Student: How does a binder grip a surface that mixes charged lysines with tyrosine rings and greasy side chains? That is the problem at this site on a DUF1911 domain-containing protein from Brachyspira.

The target sequence is: MRDKLKDEKYFRNYLTKLQKEMSIVKYPGYLSTLFFKTIMAKYSIGENVASLMDDYNNMIDIFIKSFDKEMTSYDSILSALSLSVIFNIENIKKLEIIIKESEKYNDYIIQFLFNSKNYNDYNVKWEDMLPIKDIIEDCKNNNKKEAEKKMKSYLDNWYNNNEDAYWYETHKSKAKIYFGYWCLEAASLTYLLDLDDSEYLDNQYYPKDLVKYARENKTI

The starting nanobody is: QVQLVESGGGLVQTGGSLRLSCAASGRTSRISSVGWFRQAPGKEREFVSSILWIVDSTFYANSVKGRFTISRDNAKNTVYLQMNSLKAEDTAVYYCAATRDPGMIITEEDDAQYWGQGTQVTVSS

The two are predicted to dock like this:
Amino acid sequence: MRDKLKDEKYFRNYLTKLQKEMSIVKYPGYLSTLFFKTIMAKYSIGENVASLMDDYNNMIDIFIKSFDKEMTSYDSILSALSLSVIFNIENIKKLEIIIKESEKYNDYIIQFLFNSKNYNDYNVKWEDMLPIKDIIEDCKNNNKKEAEKKMKSYLDNWYNNNEDAYWYETHKSKAKIYFGYWCLEAASLTYLLDLDDSEYLDNQYYPKDLVKYARENKTI
Amino acid sequence: QVQLVESGGGLVQTGGSLRLSCAASGRTSRISSVGWFRQAPGKEREFVSSILWIVDSTFYANSVKGRFTISRDNAKNTVYLQMNSLKAEDTAVYYCAATRDPGMIITEEDDAQYWGQGTQVTVSS
């Protein structure tokens, strides 16, 4: 078990519920979200990260086919890119092609994840994501220790900085909708920037086993 | 928080029609699905119908297919249940339910985050 808020019985029942929902969904965008939730719930219950690859492949194939330049959210783009860094970096180029049609393309962090040479020409869209830019710039200037300290602070504030997110406080809901609280960009950036994660390894929102998987498999 | 208020219940004769409304207020900007459930005396609450907010996908229990139609008015944050060809077995308290969880299709009670207080529908001969 990686989650500390719900038990194994909760997540088994939740995964069964997600499977039932998949059998009745008619719109591909919702199906992609259900695979995303499945990945998160399987990670939360403690499944081996390698076993998540099939769910990732399903999620990303549908995400690409169902991408909508107006309706696909910034957070879902960030999650798709972050999981692709972990599981299959070759999908980044496919994602860039479809995301070019969205206004969200014009963002420092998204451009950095594309490995764009001109990522510095873009602004950070969301104020609470500014620390991510600072972390990237610290690494560029050989200040990795400062980057690691800022990543710790980013993770410490991450949950409360997301009070408006649909998933916020879902562990308290009577509805069966909680899939775990995992800051995926912390994982992807820790891997891409080769950060020492020892100072935030035990942070409850840091999905450390995703980083371990990526390092062992050298997805770059 | 989202608040749900049902209206339009009442007494109607067998074969008649009734239209229920569910008005949503509060943090309504991210409602992803709205559904209707009903509970007859002495029975468990059962699914009736639901609708996805972004696309006009609708779902119906087999017992109401072809008789009931769910629809929405996003400008009014309101969902309607048009009930035609009413039968005595449709007598129940009807509850509106909603979720903000994206990708969730309301078909079971534990899919819903928010519930209304219910409106009585009575079908008499």
């Amino acid at each position: 078990m990686r989650d500390k808020l719900k038990d194994e019985k909760y997540f088994r029942n939740y995964l069964t519920k997600l499977q039932k929902e998949m059998s009745i969904v008619k719109y591909p965008g919702y199906l992609s979200t259900l695979f995303f939730k499945t990945i998160m719930a399987k990670y939360s219950i403690g499944e081996n990260v390698a076993s998540l690859m099939d769910d990732y492949n399903n999620m990303i194939d549908i995400f690409i086919k169902s991408f909508d330049k107006e309706m696909t959210s910034y957070d879902s783009i960030l999650s798709a890119l972050s999981l692709s860094v972990i599981f299959n970096i070759e999908n980044i180029k496919k994602l860039e092609i479809i995301i070019k049609e969205s206004e969200k393309y014009n963002d420092y962090i998204i451009q950095f994840l594309f490995n764009s040479k001109n990522y510095n020409d873009y602004n950070v869209k969301w104020e609470d994501m500014l620390p991510i830019k600072d972390i990237i710039e610290d690494c560029k200037n050989n200040n990795k220790k400062e980057a690691e300290k800022k990543m710790k602070s980013y993770l410490d504030n991450w949950y409360n900085n997301n009070e408006d997110a649909y998933w916020y406080e879902t562990h308290k809901s009577k509805a069966k909708i909680y899939f775990g609280y995992w800051c995926l960009e912390a994982a992807s950036l820790t891997y891409l920037l080769d950060l020492d994660d020892s100072e935030y390894l035990d942070n409850q929102y840091y999905p450390k086993d995703l980083v371990k998987y990526a390092r062992e498999n050298k997805t770059i | 928080q989202v608040q749900l208020v049902e209206s339009g219940g009442g007494l109607v004769q067998t074969g008649g029609s009734l239209r229920l409304s569910c008005a949503a207020s509060g943090r309504t900007s991210r409602i992803s699905s709205v559904g209707w459930f009903r509970q007859a005396p002495g029975k468990e609450r059962e699914f009736v119908s639901s609708i996805l907010w972004i696309v006009d996908s609708t779902f119906y229990a087999n017992s109401v297919k072809g008789r009931f139609t769910i629809s929405r008015d996003n400008a009014k944050n309101t969902v309607y249940l048009q009930m035609n060809s009413l039968k005595a077995e449709d007598t129940a308290v009807y509850y509106c339910a909603a979720t903000r969880d994206p990708g969730m299709i309301i078909t079971e009670e534990d899919d819903a985050q928010y519930w209304g207080q219910g409106t009585q529908v009575t079908v008499s001969s």

Tutor: It has to pair charges while covering nonpolar patches. Every structure here is a computer model, and every effect on binding is predicted from those models, not measured. Numbering runs sequentially along each chain, without an antibody scheme.

Student: What comes of methionine in place of Arg30, in the binder's CDR1?

Tutor: Predicted affinity rises. The arginine has no stable partner, whereas methionine grazes the target's Tyr166. A neutral chain may suit that ring better, though the contact is slight. This mutant becomes the working design.

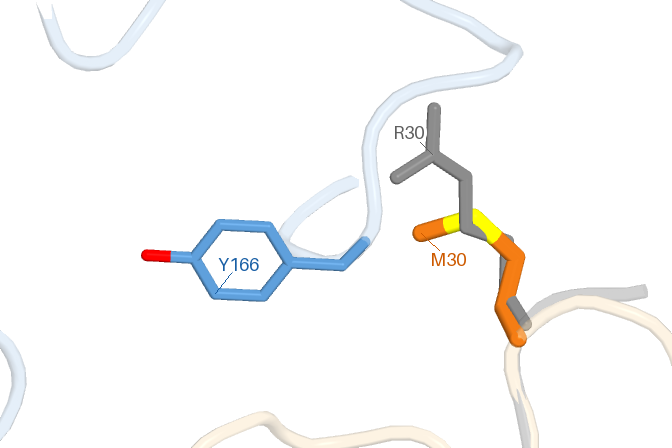
Methionine (orange) in place of Arg30 (gray), with the target's Tyr166 in blue. Each close-up shows one of several predicted models, with close polar atoms joined by dashes; a bond that most other predictions lack is treated as absent in the text.

Student: And phenylalanine in place of Leu52 with tyrosine in place of Phe59, both in CDR2?

Tutor: The modelled interface improves, and both swaps are kept. Either residue at 52 rests against the target's Tyr30. Phe59 has no lasting contact, but Tyr59 lies against the target's Lys26 and hydrogen-bonds to the backbone there and at Ile24. The added hydroxyl plausibly helps, but this mutant cannot separate the swaps.

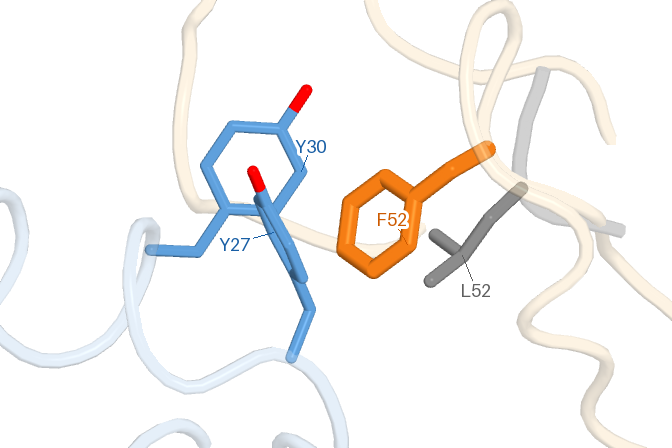
Phenylalanine in place of Leu52, with target Tyr27 and Tyr30.

Student: What about asparagine in place of Ser57, in the same loop?

Tutor: Predicted affinity holds level, so serine stays. Serine brushes the target's Lys26, and asparagine also reaches Tyr27, but neither engages firmly.

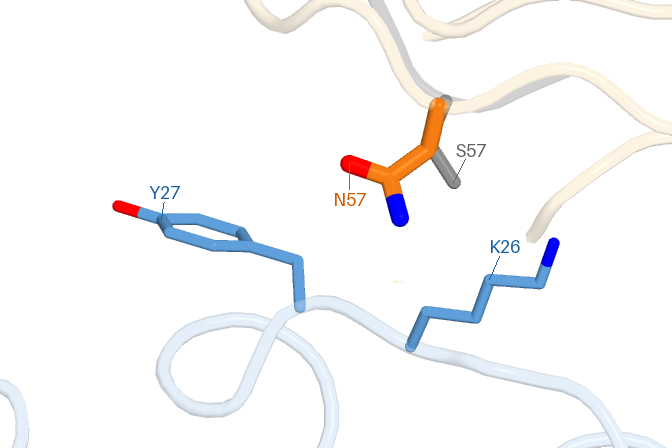
Asparagine in place of Ser57, with target Lys26 and Tyr27.

Student: In CDR3, how does lysine in place of Thr107 fare?

Tutor: It brings a large predicted loss. Threonine lightly touches the target's Glu21 and Ile24, while lysine finds no steady partner. The binder's Ile105 loses its backbone hydrogen bond to Glu21, and its Pro102 leaves the target's Thr33. The loop seems to shift, at a cost that new polar contacts from the binder's Arg27 and Arg100 do not repay.

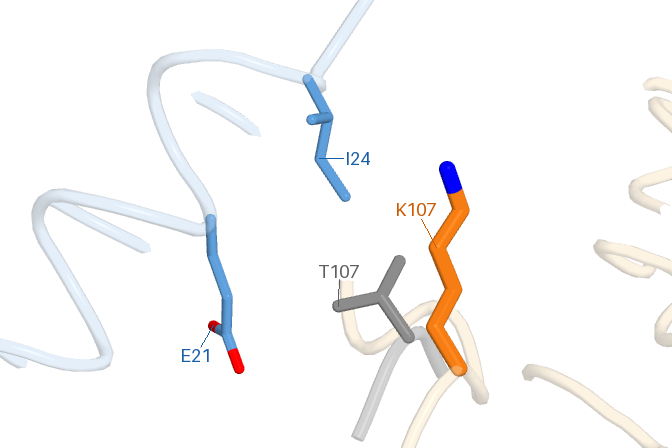
Lysine in place of Thr107, with target Glu21 and Ile24.

Student: Suppose CDR3 has tyrosine in place of Arg100 and glutamine in place of Asp110?

Tutor: Predicted affinity falls. Asp110 forms salt bridges with the target's Lys17 and Lys176. Neutral glutamine stays against Lys176 but loses the bridges and a backbone hydrogen bond to Lys17. Arg100 skims the target's Asp164, Ala165 and Tyr166, and tyrosine skims only Tyr166. The binder's Ile105 also loses its bond to Glu21. Lost charge pairing is a likely cause, though either swap could contribute.

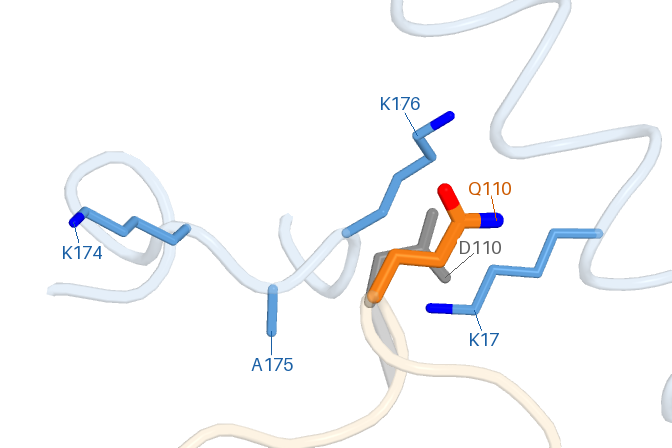
Glutamine in place of Asp110, with target Lys17 and Lys176.

Student: What if CDR2 returns to leucine in place of Phe52?

Tutor: The prediction is essentially unchanged, and Phe52 stays. Both side chains cover the target's Tyr30, so an aromatic ring seems optional. That points to Tyr59 as the source of the earlier paired gain.

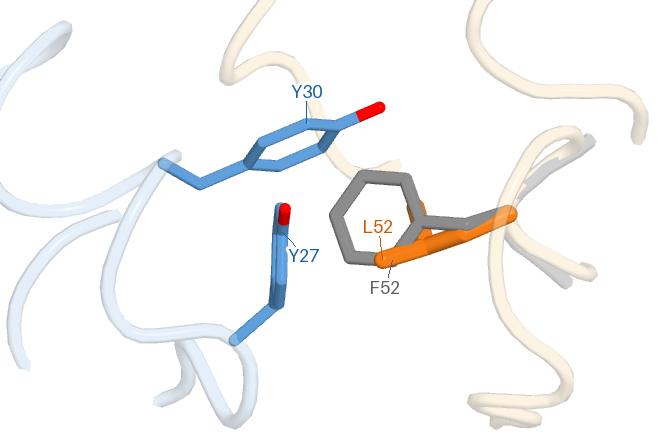
Leucine in place of Phe52, with target Tyr27 and Tyr30.

Student: And tyrosine in place of Asp110, by itself?

Tutor: The modelled interface deteriorates. The backbone-to-backbone hydrogen bond with the target's Lys176 survives, but the salt bridges to Lys17 and Lys176 vanish. Taken with the glutamine mutant, this suggests that these lysines favor a negative partner.

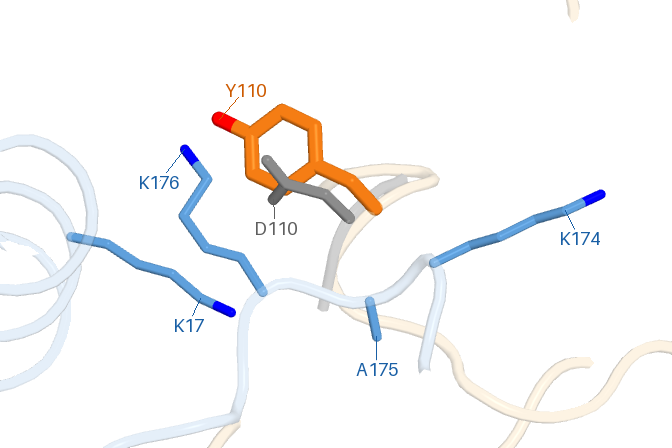
Tyrosine in place of Asp110, with target Lys17 and Lys176.

Student: What does glycine in place of Ser57 do?

Tutor: It gives a predicted gain and joins the working design. Serine's faint contact with the target's Lys26 goes, and glycine makes no steady one, but the binder's Val55 now settles against the target's Tyr30. Glycine permits unusual backbone angles, which may let CDR2 sit better.

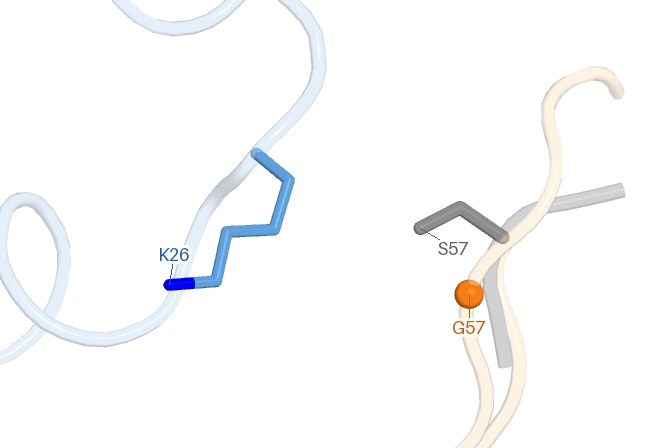
Glycine in place of Ser57, with target Lys26.

Student: How about glutamate in place of Asp111, in CDR3?

Tutor: Predicted affinity falls sharply. Aspartate makes a salt bridge with the target's Lys17, despite lying near the negative Glu21. Glutamate merely leans on Lys17 and remains near Glu21. One extra methylene apparently misplaces the charge, weakening the attraction while keeping the repulsion.

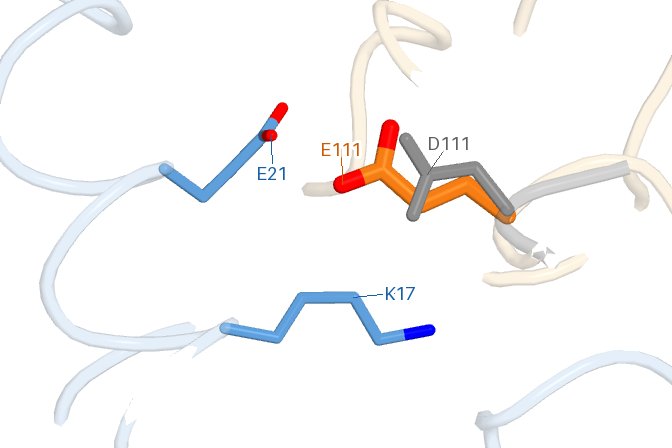
Glutamate in place of Asp111, with target Lys17 and Glu21.

Student: And that same swap together with glutamate in place of Pro102?

Tutor: Again the predicted loss is large. Proline nestles against the target's Thr33 and Tyr166, with a backbone hydrogen bond to Lys37. Glu102 trades these for hydrogen bonds with Thr33 and Ser73, while Glu111 still lacks its salt bridge. Since Glu111 alone is so costly, the effect of Glu102 is unclear.

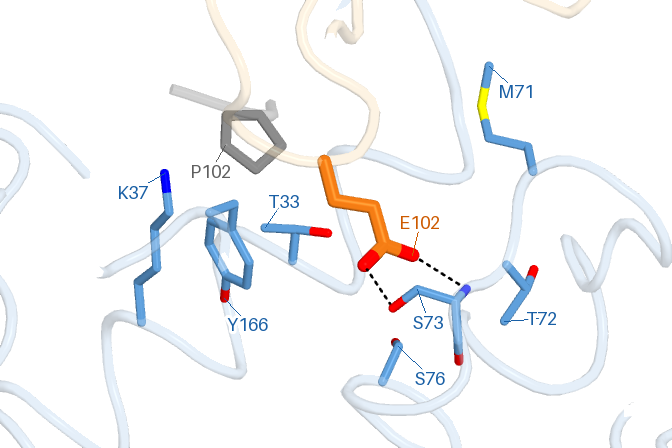
Glutamate in place of Pro102, with target Thr33, Lys37, Ser73 and Tyr166.

Student: Next door, what follows from tyrosine in place of Gly103?

Tutor: The modelled interface deteriorates badly. Glycine sits lightly among the target's Glu21, Val25, Tyr30 and Leu34. Tyrosine presses on Tyr30 and Thr33, and the binder's Phe52 gains the target's Tyr27. However, the binder's Val55, Tyr59 and Met104 lose their packing against Tyr27, Ile24 and Lys17, respectively. The ring probably wedges the surfaces apart.

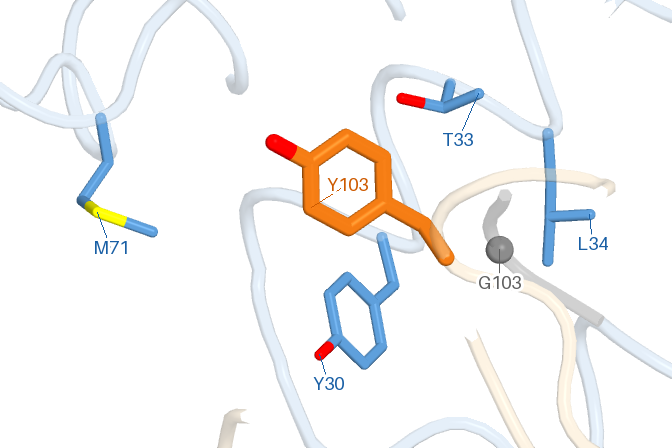
Tyrosine in place of Gly103, with target Tyr30, Thr33 and Leu34.

Student: What about phenylalanine in place of Met104?

Tutor: Predicted affinity hardly moves, so methionine remains. It lies along the target's Lys17 and Glu21, and phenylalanine adds Leu18 and Leu34. The contacts don't explain why that wider reach earns nothing.

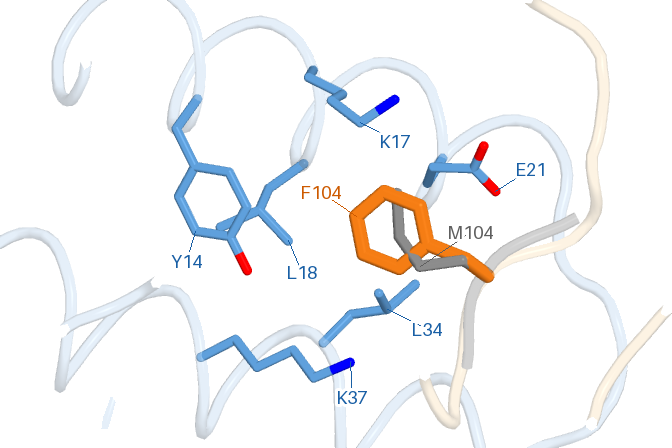
Phenylalanine in place of Met104, with target Lys17, Leu18, Glu21 and Leu34.

Student: And alanine in place of Ile105?

Tutor: Predicted affinity rises, and the working design takes this swap. Alanine gives up isoleucine's contact with the target's Ile24 but keeps the backbone hydrogen bond to Glu21. Elsewhere, the binder's Met30 and Phe52 close onto the target's Tyr166 and Tyr27, respectively, and its Thr58 gains a backbone hydrogen bond to Lys26. Less bulk here may let the other loops seat more closely.

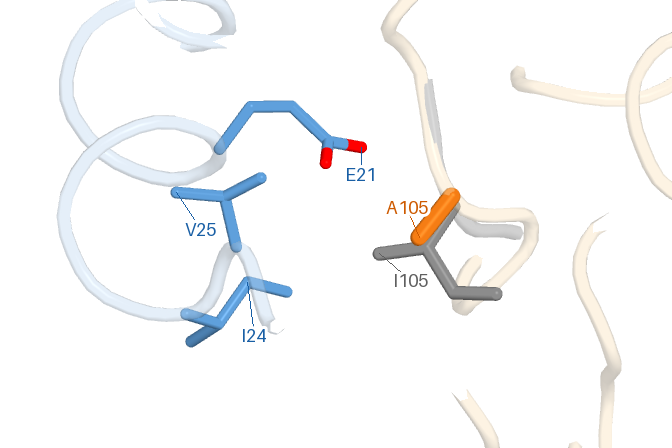
Alanine in place of Ile105, with target Glu21, Ile24 and Val25.

Student: How does leucine in place of Thr107 turn out?

Tutor: It causes a steep predicted loss. Leucine sits firmly against the target's Ile24, which threonine only brushes, but the binder's Tyr59 loses its hydrogen bond to that residue's backbone. The binder's Ile54 and Thr58 also lose their holds on the target's Met71 and Lys26. As with lysine, a longer side chain here seems to disturb contacts elsewhere.

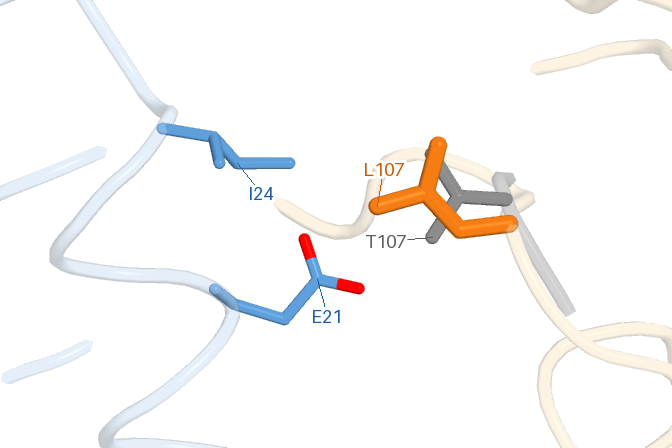
Leucine in place of Thr107, with target Glu21 and Ile24.

Student: What if that leucine comes with threonine in place of Pro102?

Tutor: Predicted affinity falls relative to the working design, though less than with leucine alone. Thr102 keeps proline's contacts with the target's Tyr166 and Lys37, and exchanges Thr33 for Tyr30. Leu107 again meets the target's Ile24 as Tyr59 loses its bond there, and the binder's Met30 slips off Tyr166. Threonine may soften leucine's cost, but its effect alone is unknown.

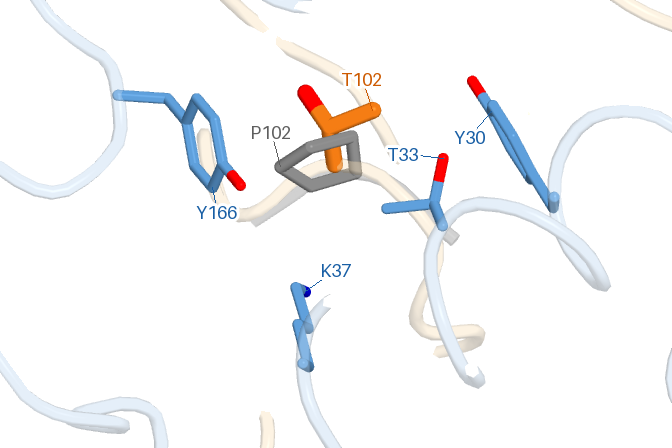
Threonine in place of Pro102, with target Tyr30, Thr33, Lys37 and Tyr166.

Student: Which design comes out best overall?

Tutor: The one carrying Met30, Phe52, Gly57, Tyr59 and Ala105. Its predicted gain over the start is large, and its interface is modelled with confidence.

Its sequence is: QVQLVESGGGLVQTGGSLRLSCAASGRTSMISSVGWFRQAPGKEREFVSSIFWIVDGTYYANSVKGRFTISRDNAKNTVYLQMNSLKAEDTAVYYCAATRDPGMAITEEDDAQYWGQGTQVTVSS

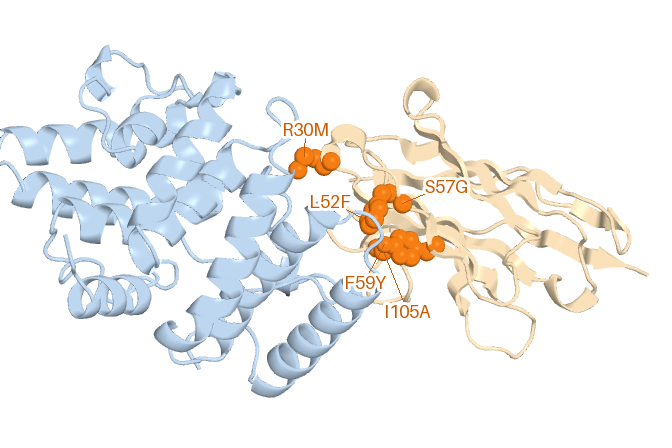
The final complex, with the target pale blue, the binder pale orange and the side chains that differ from the start as orange spheres.

Student: So what does this target want from a binder?

Tutor: The predictions favor an acidic CDR3 facing the target's lysines: Asp110 with Lys17 and Lys176, and the short Asp111 with Lys17. The binder's Asp101 and Glu108 pair with Lys37 and Lys20, though no swap tests them.

They also favor nonpolar side chains at binder positions 30, 52, 55 and 102 against the target's tyrosines, methionine or phenylalanine at 104, and tyrosine at 59 to bond with the target's backbone. Small residues do best at 57, 103 and 105.

They argue against neutralizing Asp110, lengthening Asp111, or adding bulk at Gly103 or Thr107, where a new local contact can cost the fit of a neighboring loop.